The target is a bacterial dTTP/UTP pyrophosphatase, an enzyme that hydrolyses nucleoside triphosphates.

Target sequence: MKQHCTVILGSSSPRRKELLQAWGIDCEIMVPVEGEMLDDGDPVATVEAIAKSKMASLQRLENHVYITADTIVHADGRLLGKPSSVEHAREMIAFLSGRRHVVSTAFVVAGVGEVLRTVHTQVWMQEIPGSWINMYLERASFFDKAGGYGIQEHAGVFVEKVEGSLTNVIGLPMLELMQSLEAVGAISF

The starting binder is a helical minibinder of 64 residues: SEEEEVEELMEELEELVDDGEYTLEDLNELYEAYLEFDDFDDPGFRMFFNFIAILRYEVKKRNQ

This is the structural model for those sequences.
């Protein structure tokens, strides 16, 4: 794999940076203005609007390709963003317990051209006893994660099944992202 | 305003770099410190961090 330009990851998420680095994509960080408009509306429209708004908030440098993204967890018409407190995180995980939810990520890749893609992954959670939720919350970092859980950070024990992109659940749908980076000429194989 | 105060700090940092008092290595250390501190909900912190990123790129270009 060859990289042909500087890639700017418009995200402070360590998980997203690690995903890019694991595939040998060198990136530098800039931090966009965060979108905070989480409600019970359309998850696709919400996540796409926020990813675009993040891109618009970044100063563009010549010969750079920029990536912004936004991720929403949703189930039964409810959108779950980042928890505001330990109690909020507990309620979110209890809500997801024994339930199927969807992780939806929209990303924008912008360079000479611009690509917007939205990727959905279905996740089935086991029934999770409340004492186990409490034990998880004592050990994990969850405030920066939609839905209050990180599949890589101990919550994998609660997951029964994943259908679709696993990297999407981690932070970025890497297959679709790399296809988009290739399409705009940032990388080649 | 807080934005005006951050803009003044940005100008001061740029002057330190232009005068040779701050090197690319110093900028790299500052960049990593801001990433670790992770106070990006604060608009001033975010604005200053992104300026550090831009300034690092400009200094790298000068050194080529």
């Amino acid at each position: 794999m060859k990289q042909h330009c500087t890639v700017i990851l418009g995200s402070s998420s360590p998980r997203r940076k690690e995903l890019l680095q694991a595939w040998g994509i060198d990136c530098e960080i800039m931090v966009p203005v965060e979108g905070e408009m989480l409600d019970d509306g359309d998850p696709v429209a919400t996540v796409e609007a926020i990813a675009k708004s993040k891109m618009a908030s970044l100063q563009r440098l010549e010969n750079h390709v920029y990536i912004t993204a936004d991720t929403i967890v949703h189930a039964d018409g409810r959108l779950l963003g980042k928890p505001s407190s330990v109690e909020h995180a507990r309620e979110m995980i209890a809500f997801l317990s024994g339930r199927r939810h969807v992780v939806s990520t929209a990303f924008v890749v912008a360079g000479v051209g611009e690509v917007l893609r939205t990727v959905h992954t279905q996740v089935w959670m086991q029934e999770i006893p409340g004492s186990w939720i409490n034990m998880y919350l004592e050990r994990a970092s969850f405030f920066d994660k939609a839905g209050g859980y990180g599949i890589q950070e101990h919550a994998g024990v609660f997951v029964e099944k994943v259908e679709g992109s696993l990297t999407n659940v981690i932070g970025l749908p890497m297959l679709e992202l790399m296809q988009s980076l290739e399409a705009v000429g940032a990388i080649s194989f | 305003s807080e934005e005006e105060e951050v803009e003044e700090l940005m100008e001061e940092l740029e002057e330190l770099v232009d005068d040779g008092e701050y090197t690319l290595e110093d900028l790299n250390e500052l960049y990593e410190a801001y990433l670790e501190f992770d106070d990006f909900d604060d608009p001033g912190f975010r604005m200053f961090f992104n300026f550090i990123a831009i300034l690092r790129y400009e200094v790298k270009k000068r050194n080529q």

The site centres on the target's strand E28, I29 and M30, which offers a negative charge, two hydrophobic side chains and exposed backbone. The strand runs into a loop at V31, with S12, Q59, L61 and H64 on the flanks. All structures and effects on binding here are computed, and none is measured.

## Position 40

Q: Can F40V be regarded as beneficial for engaging the target?

A: No, it is predicted to be detrimental. From a binder loop, F40 rests against target S12 and V31, and with valine the complex cannot be modelled reliably. The shorter side chain probably fails to reach across the gap.

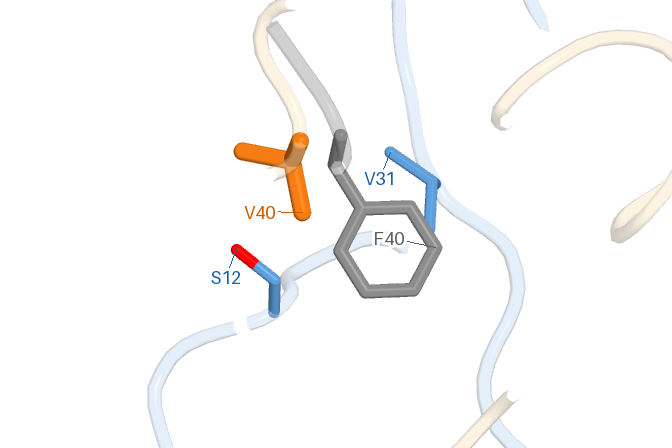
F40V beside target S12 and V31, with the old side chain gray, the new one orange and target residues blue. Each close-up shows one of several predicted models, with close polar atoms joined by dashes; only those that persist from model to model count as bonds in the text.

## Positions 46, 57 and 60

Q: How do R46H, Y57M and K60H affect the favourability of binding?

A: The predicted favourability drops sharply. On the binder's third helix, R46 lies against target V31 and V33, Y57 meets target L61 and H64, and K60 pairs with target E28. The mutant's placement is uncertain. Histidine is shorter than arginine or lysine and mostly uncharged, which may matter, but no mutation can be singled out.

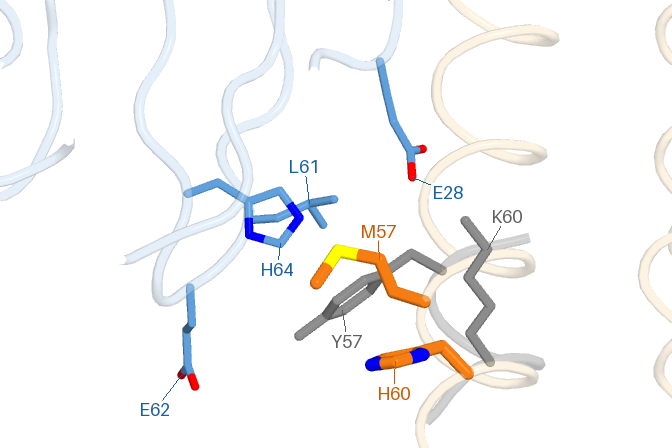
Y57M and K60H, overlaid on the earlier pose, with target E28, L61, E62 and H64.

## Position 35

Q: Suppose someone swaps in L35Y. Is that an upgrade for binding?

A: Yes, a predicted upgrade, and it is carried forward. Both leucine and tyrosine reach from the binder's second helix to target I29. The partner is unchanged, so the broader ring may simply cover that hydrophobic side chain better.

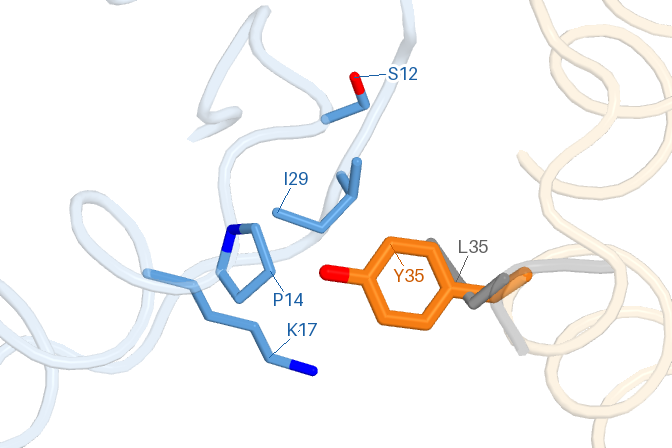
L35Y with target S12, P14, K17 and I29.

## Position 2

Q: Does E2Y bring stronger binding than the best design so far?

A: No, modelled binding is about the same, and E2 stays. Neither side chain at this spot in the binder's first helix keeps a hold on the target.

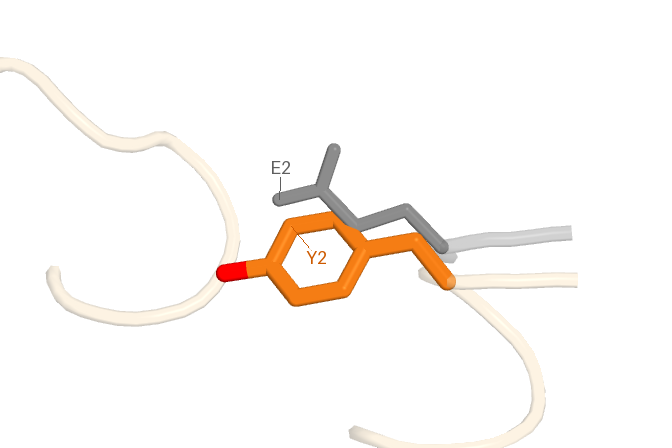
E2Y, with no target residue near enough to draw.

## Positions 46, 50 and 54

Q: What do R46V, N50I and I54L do to affinity?

A: They greatly lower predicted affinity, and no dependable binding arrangement emerges. Binder N50 touches target M30 and hydrogen-bonds to the backbone of target V31, a bond that isoleucine's side chain cannot make. That is a plausible cause, but binder R46 and I54, the latter against target Q59 and L61, change too.

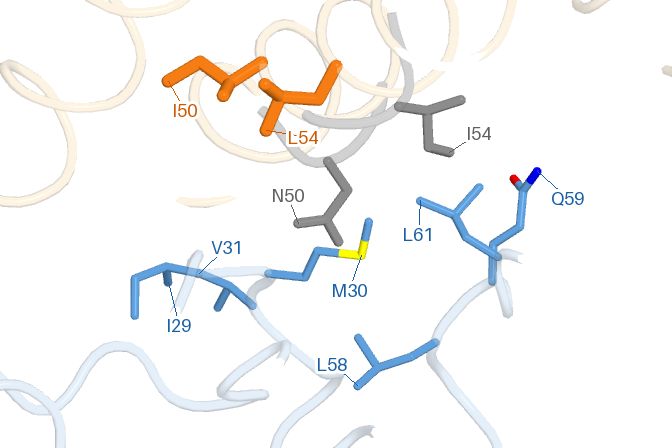
N50I and I54L, overlaid on the earlier pose, with target I29, M30, V31, Q59 and L61.

## Positions 40, 46 and 54

Q: Are F40L, R46L and I54N beneficial together?

A: No, they are predicted to be highly detrimental, leaving the binder's position in doubt. Binder F40 and R46 both cover target V31, and leucine may be too short for either job. Asparagine also puts a polar group where binder I54 meets target L61.

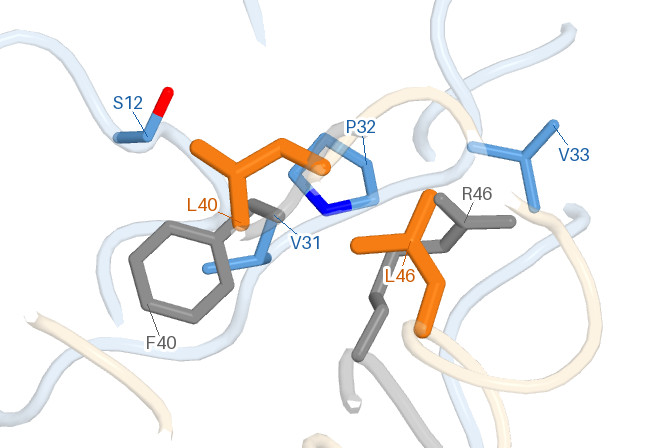
R46L and F40L with target S12, V31, P32 and V33.

## Positions 53, 54 and 57

Q: How does the favourability of binding respond to A53L, I54V and Y57R?

A: It goes up in the prediction, and all three are kept. Binder A53 touches only target M30, whereas leucine also reaches target E28. Binder V54 keeps target Q59 but loses L61. Like the tyrosine it replaces, binder R57 lies against target L61, and it adds a salt bridge to target E28 and a hydrogen bond to H64. Fuller packing and complementary charge may both help, though the credit is shared.

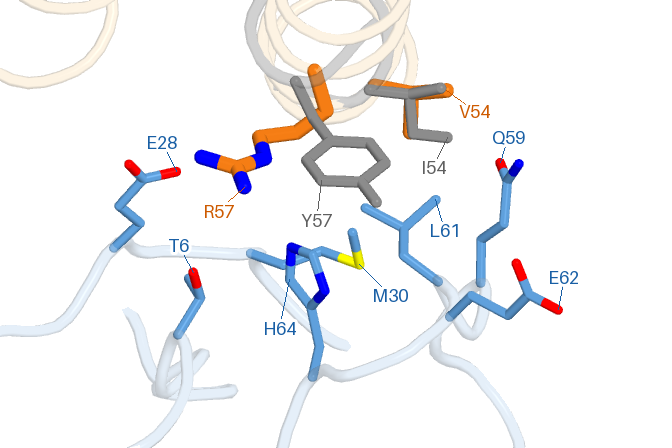
Y57R and I54V with target T6, E28, M30, Q59, L61 and H64.

## Position 53

Q: Suppose we swap in L53F. Is that an upgrade?

A: No, it is a large predicted downgrade. Binder L53 fits against target E28 and M30, while phenylalanine yields no trustworthy complex. The rigid ring is probably too bulky for this space.

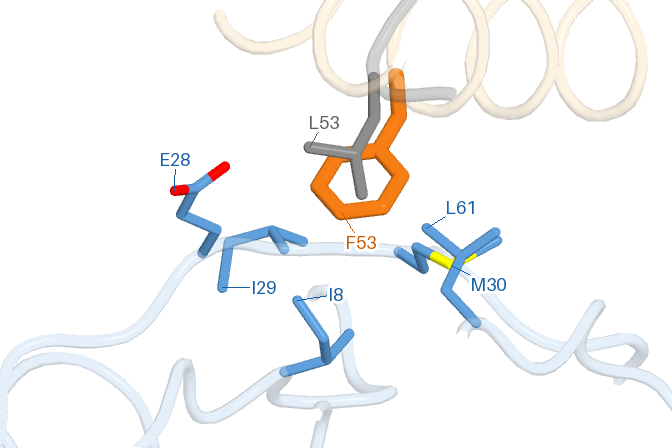
L53F with target I8, E28, I29, M30 and L61.

## Position 47

Q: Does M47D bring stronger binding than the best design so far?

A: Yes, stronger binding is predicted, and D47 is retained. Neither residue at this point on the binder's third helix has a lasting contact with the target, so the contacts do not explain the gain.

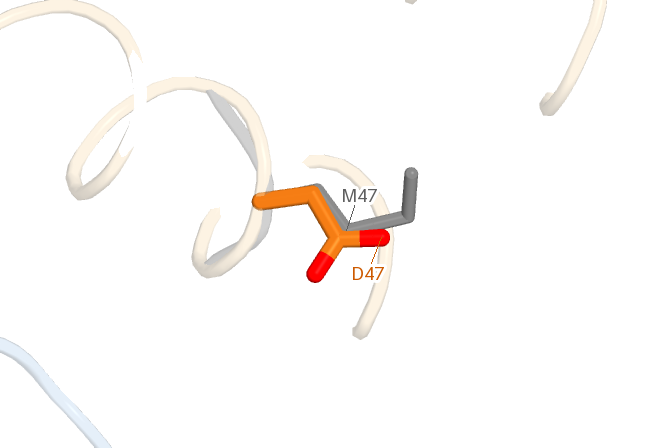
M47D, with no target residue close enough to show.

## Positions 16, 37 and 59

Q: What do L16K, F37I and V59L do to affinity?

A: They leave predicted affinity about unchanged and are not adopted. These binder positions, one in each helix, have no persistent target contact before or after. The salt bridge from binder K60 to target E28 disappears at no evident cost.

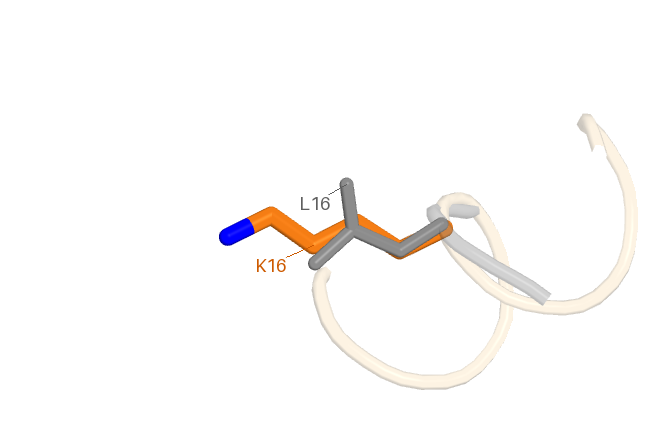
L16K, with no target residue within drawing range.

## Positions 40, 46 and 53

Q: Can F40M, R46E and L53F be regarded as beneficial?

A: No, they are predicted to be severely detrimental, and the docking becomes unreliable. The binder loses its ring beside target S12 and V31, and its arginine over V31 becomes a shorter, acidic residue. L53F is very damaging alone, so we learn little about the other two.

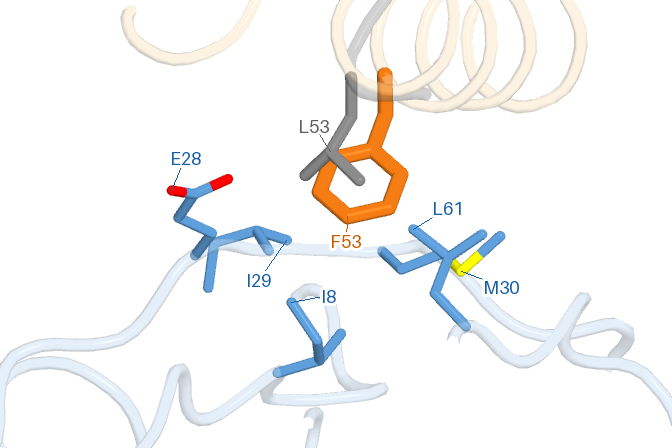
L53F with target I8, E28, I29, M30 and L61.

## Position 58

Q: How does E58L affect the favourability of binding?

A: The computed favourability goes down. Neither residue at this position in the binder's third helix steadily touches the target. Binder K60 loses its salt bridge to target E28, but the same loss accompanies L16K, F37I and V59L without harm, so the cause is unclear.

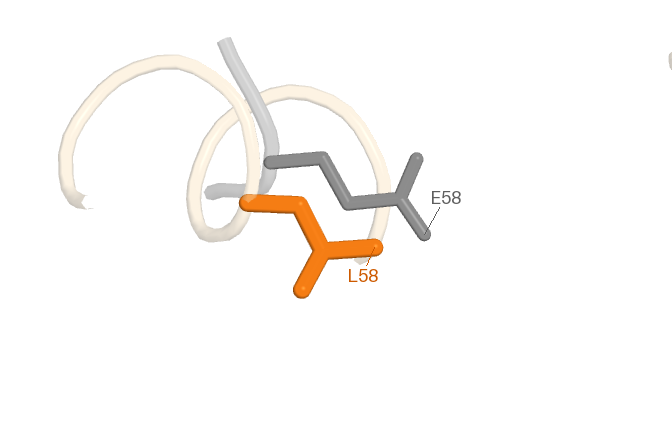
E58L, with no target residue near enough to draw.

## Positions 35, 46 and 56

Q: Suppose someone introduces Y35W, R46Y and R56K. Is that an upgrade?

A: No, it is a major predicted downgrade, with no convincing placement on the target. Larger rings might crowd target I29 and V31, where binder Y35 and R46 sit. Lysine preserves the charge that binder R56 presents to target E28, but its own effect is hidden here.

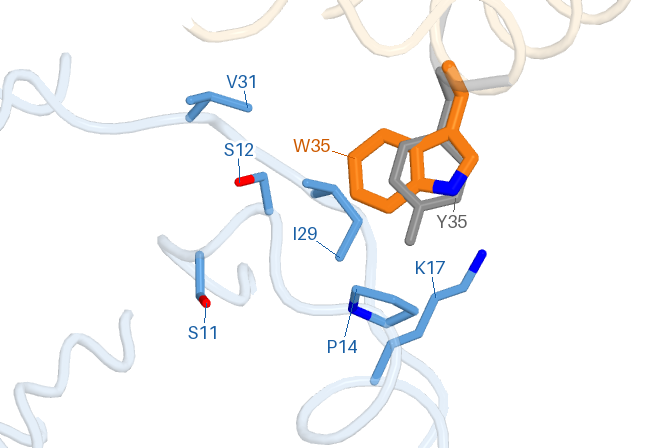
Y35W, overlaid on the earlier pose, with target S12, P14, K17, I29 and V31.

## Positions 35, 53 and 56

Q: Do Y35E, L53V and R56S bring stronger binding than the best design so far?

A: No, predicted binding weakens greatly. Binder E35 gives up target I29 for a salt bridge with target K17. Binder V53 keeps target M30 but no longer reaches E28, and binder S56 loses the salt bridge to that glutamate. Binder R57 picks up target T6, yet the new contacts apparently cannot make up for loosening the grip on the strand.

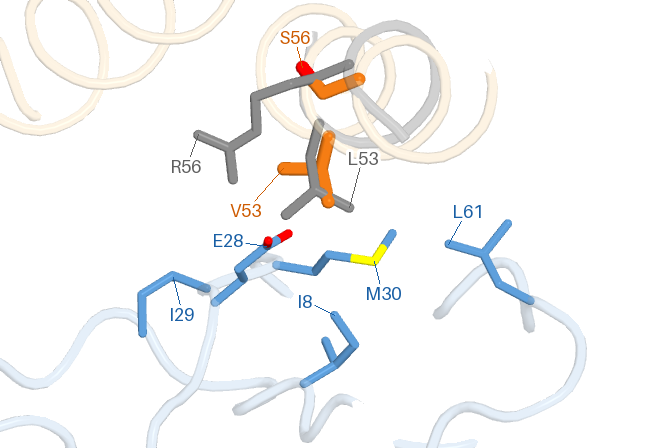
L53V and R56S with target I8, E28, I29, M30 and L61.

## Positions 31, 56 and 57

Q: What do Y31W, R56H and R57K do to affinity?

A: They lower predicted affinity steeply, and the binding mode is uncertain. Tryptophan lacks the hydroxyl with which binder Y31 can bond to the backbone of target I29. Histidine is a poor substitute in binder R56's salt bridge to target E28. Lysine may not reproduce binder R57's links to target T6, E28 and H64. Any of these could contribute.

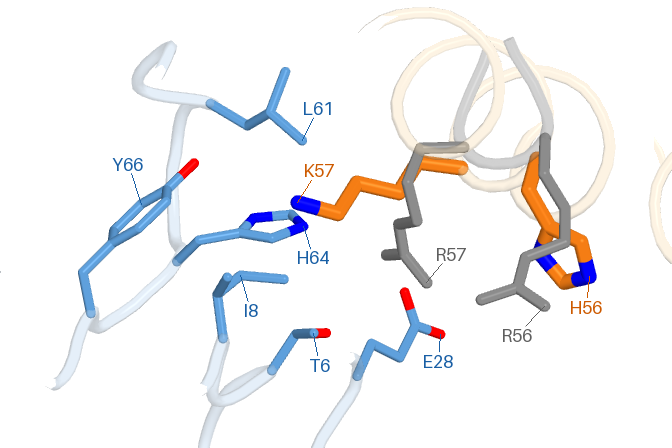
R57K and R56H, overlaid on the earlier pose, with target T6, E28, L61 and H64.

## Positions 7, 19 and 56

Q: Can E7A, D19S and R56K be regarded as beneficial?

A: Yes, they are predicted to be beneficial, and all are carried forward. Binder positions 7 and 19, in the first helix, hold no steady target contact either way. Binder K56 preserves the salt bridge to target E28, while binder R57 and K60 lose theirs and R57 settles against target T6. Removing two acidic residues might ease repulsion, but the contacts give no clear explanation.

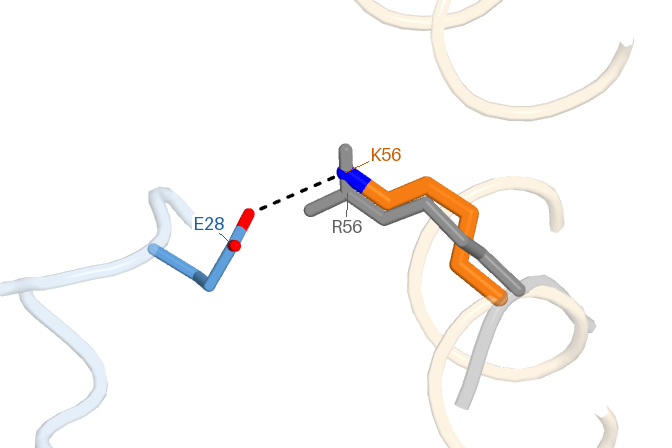
R56K with target E28.

## What the target wants

The best design overall carries E7A, D19S, L35Y, M47D, A53L, I54V, R56K and Y57R. It is predicted to bind far better than the start, with a confidently modelled interface.

Final sequence: SEEEEVAELMEELEELVDSGEYTLEDLNELYEAYYEFDDFDDPGFRDFFNFILVLKREVKKRNQ

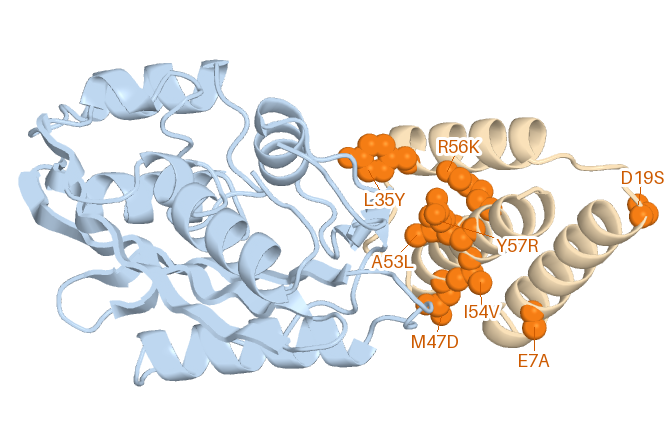
The final complex, with the target pale blue, the binder pale orange and side chains changed from the start as orange spheres.

The predictions favor a binder that covers the target's strand with well-sized hydrophobic side chains. Binder Y35 and F49 cover target I29, while binder F40, F49 and the long stem of R46 surround target V31. Binder position 53 suits leucine against target E28 and M30. Binder Y31 and N50 supply hydrogen bonds to the backbone of target I29 and V31, though neither is tested alone.

Along the binder's third helix, the predictions also favor a positive charge at 56 facing target E28, a compact valine at 54 beside target Q59, and arginine at 57 reaching target T6, L61 and H64. Extra salt bridges to E28 appear dispensable.

The clearest things to avoid in the binder are valine at 40, phenylalanine at 53 and leucine at 58. Replacing R46 is also suspect, as every such mutant fares far worse, though always in company with other mutations. Positions without direct contact still deserve attention, since the predictions favor aspartate at binder position 47.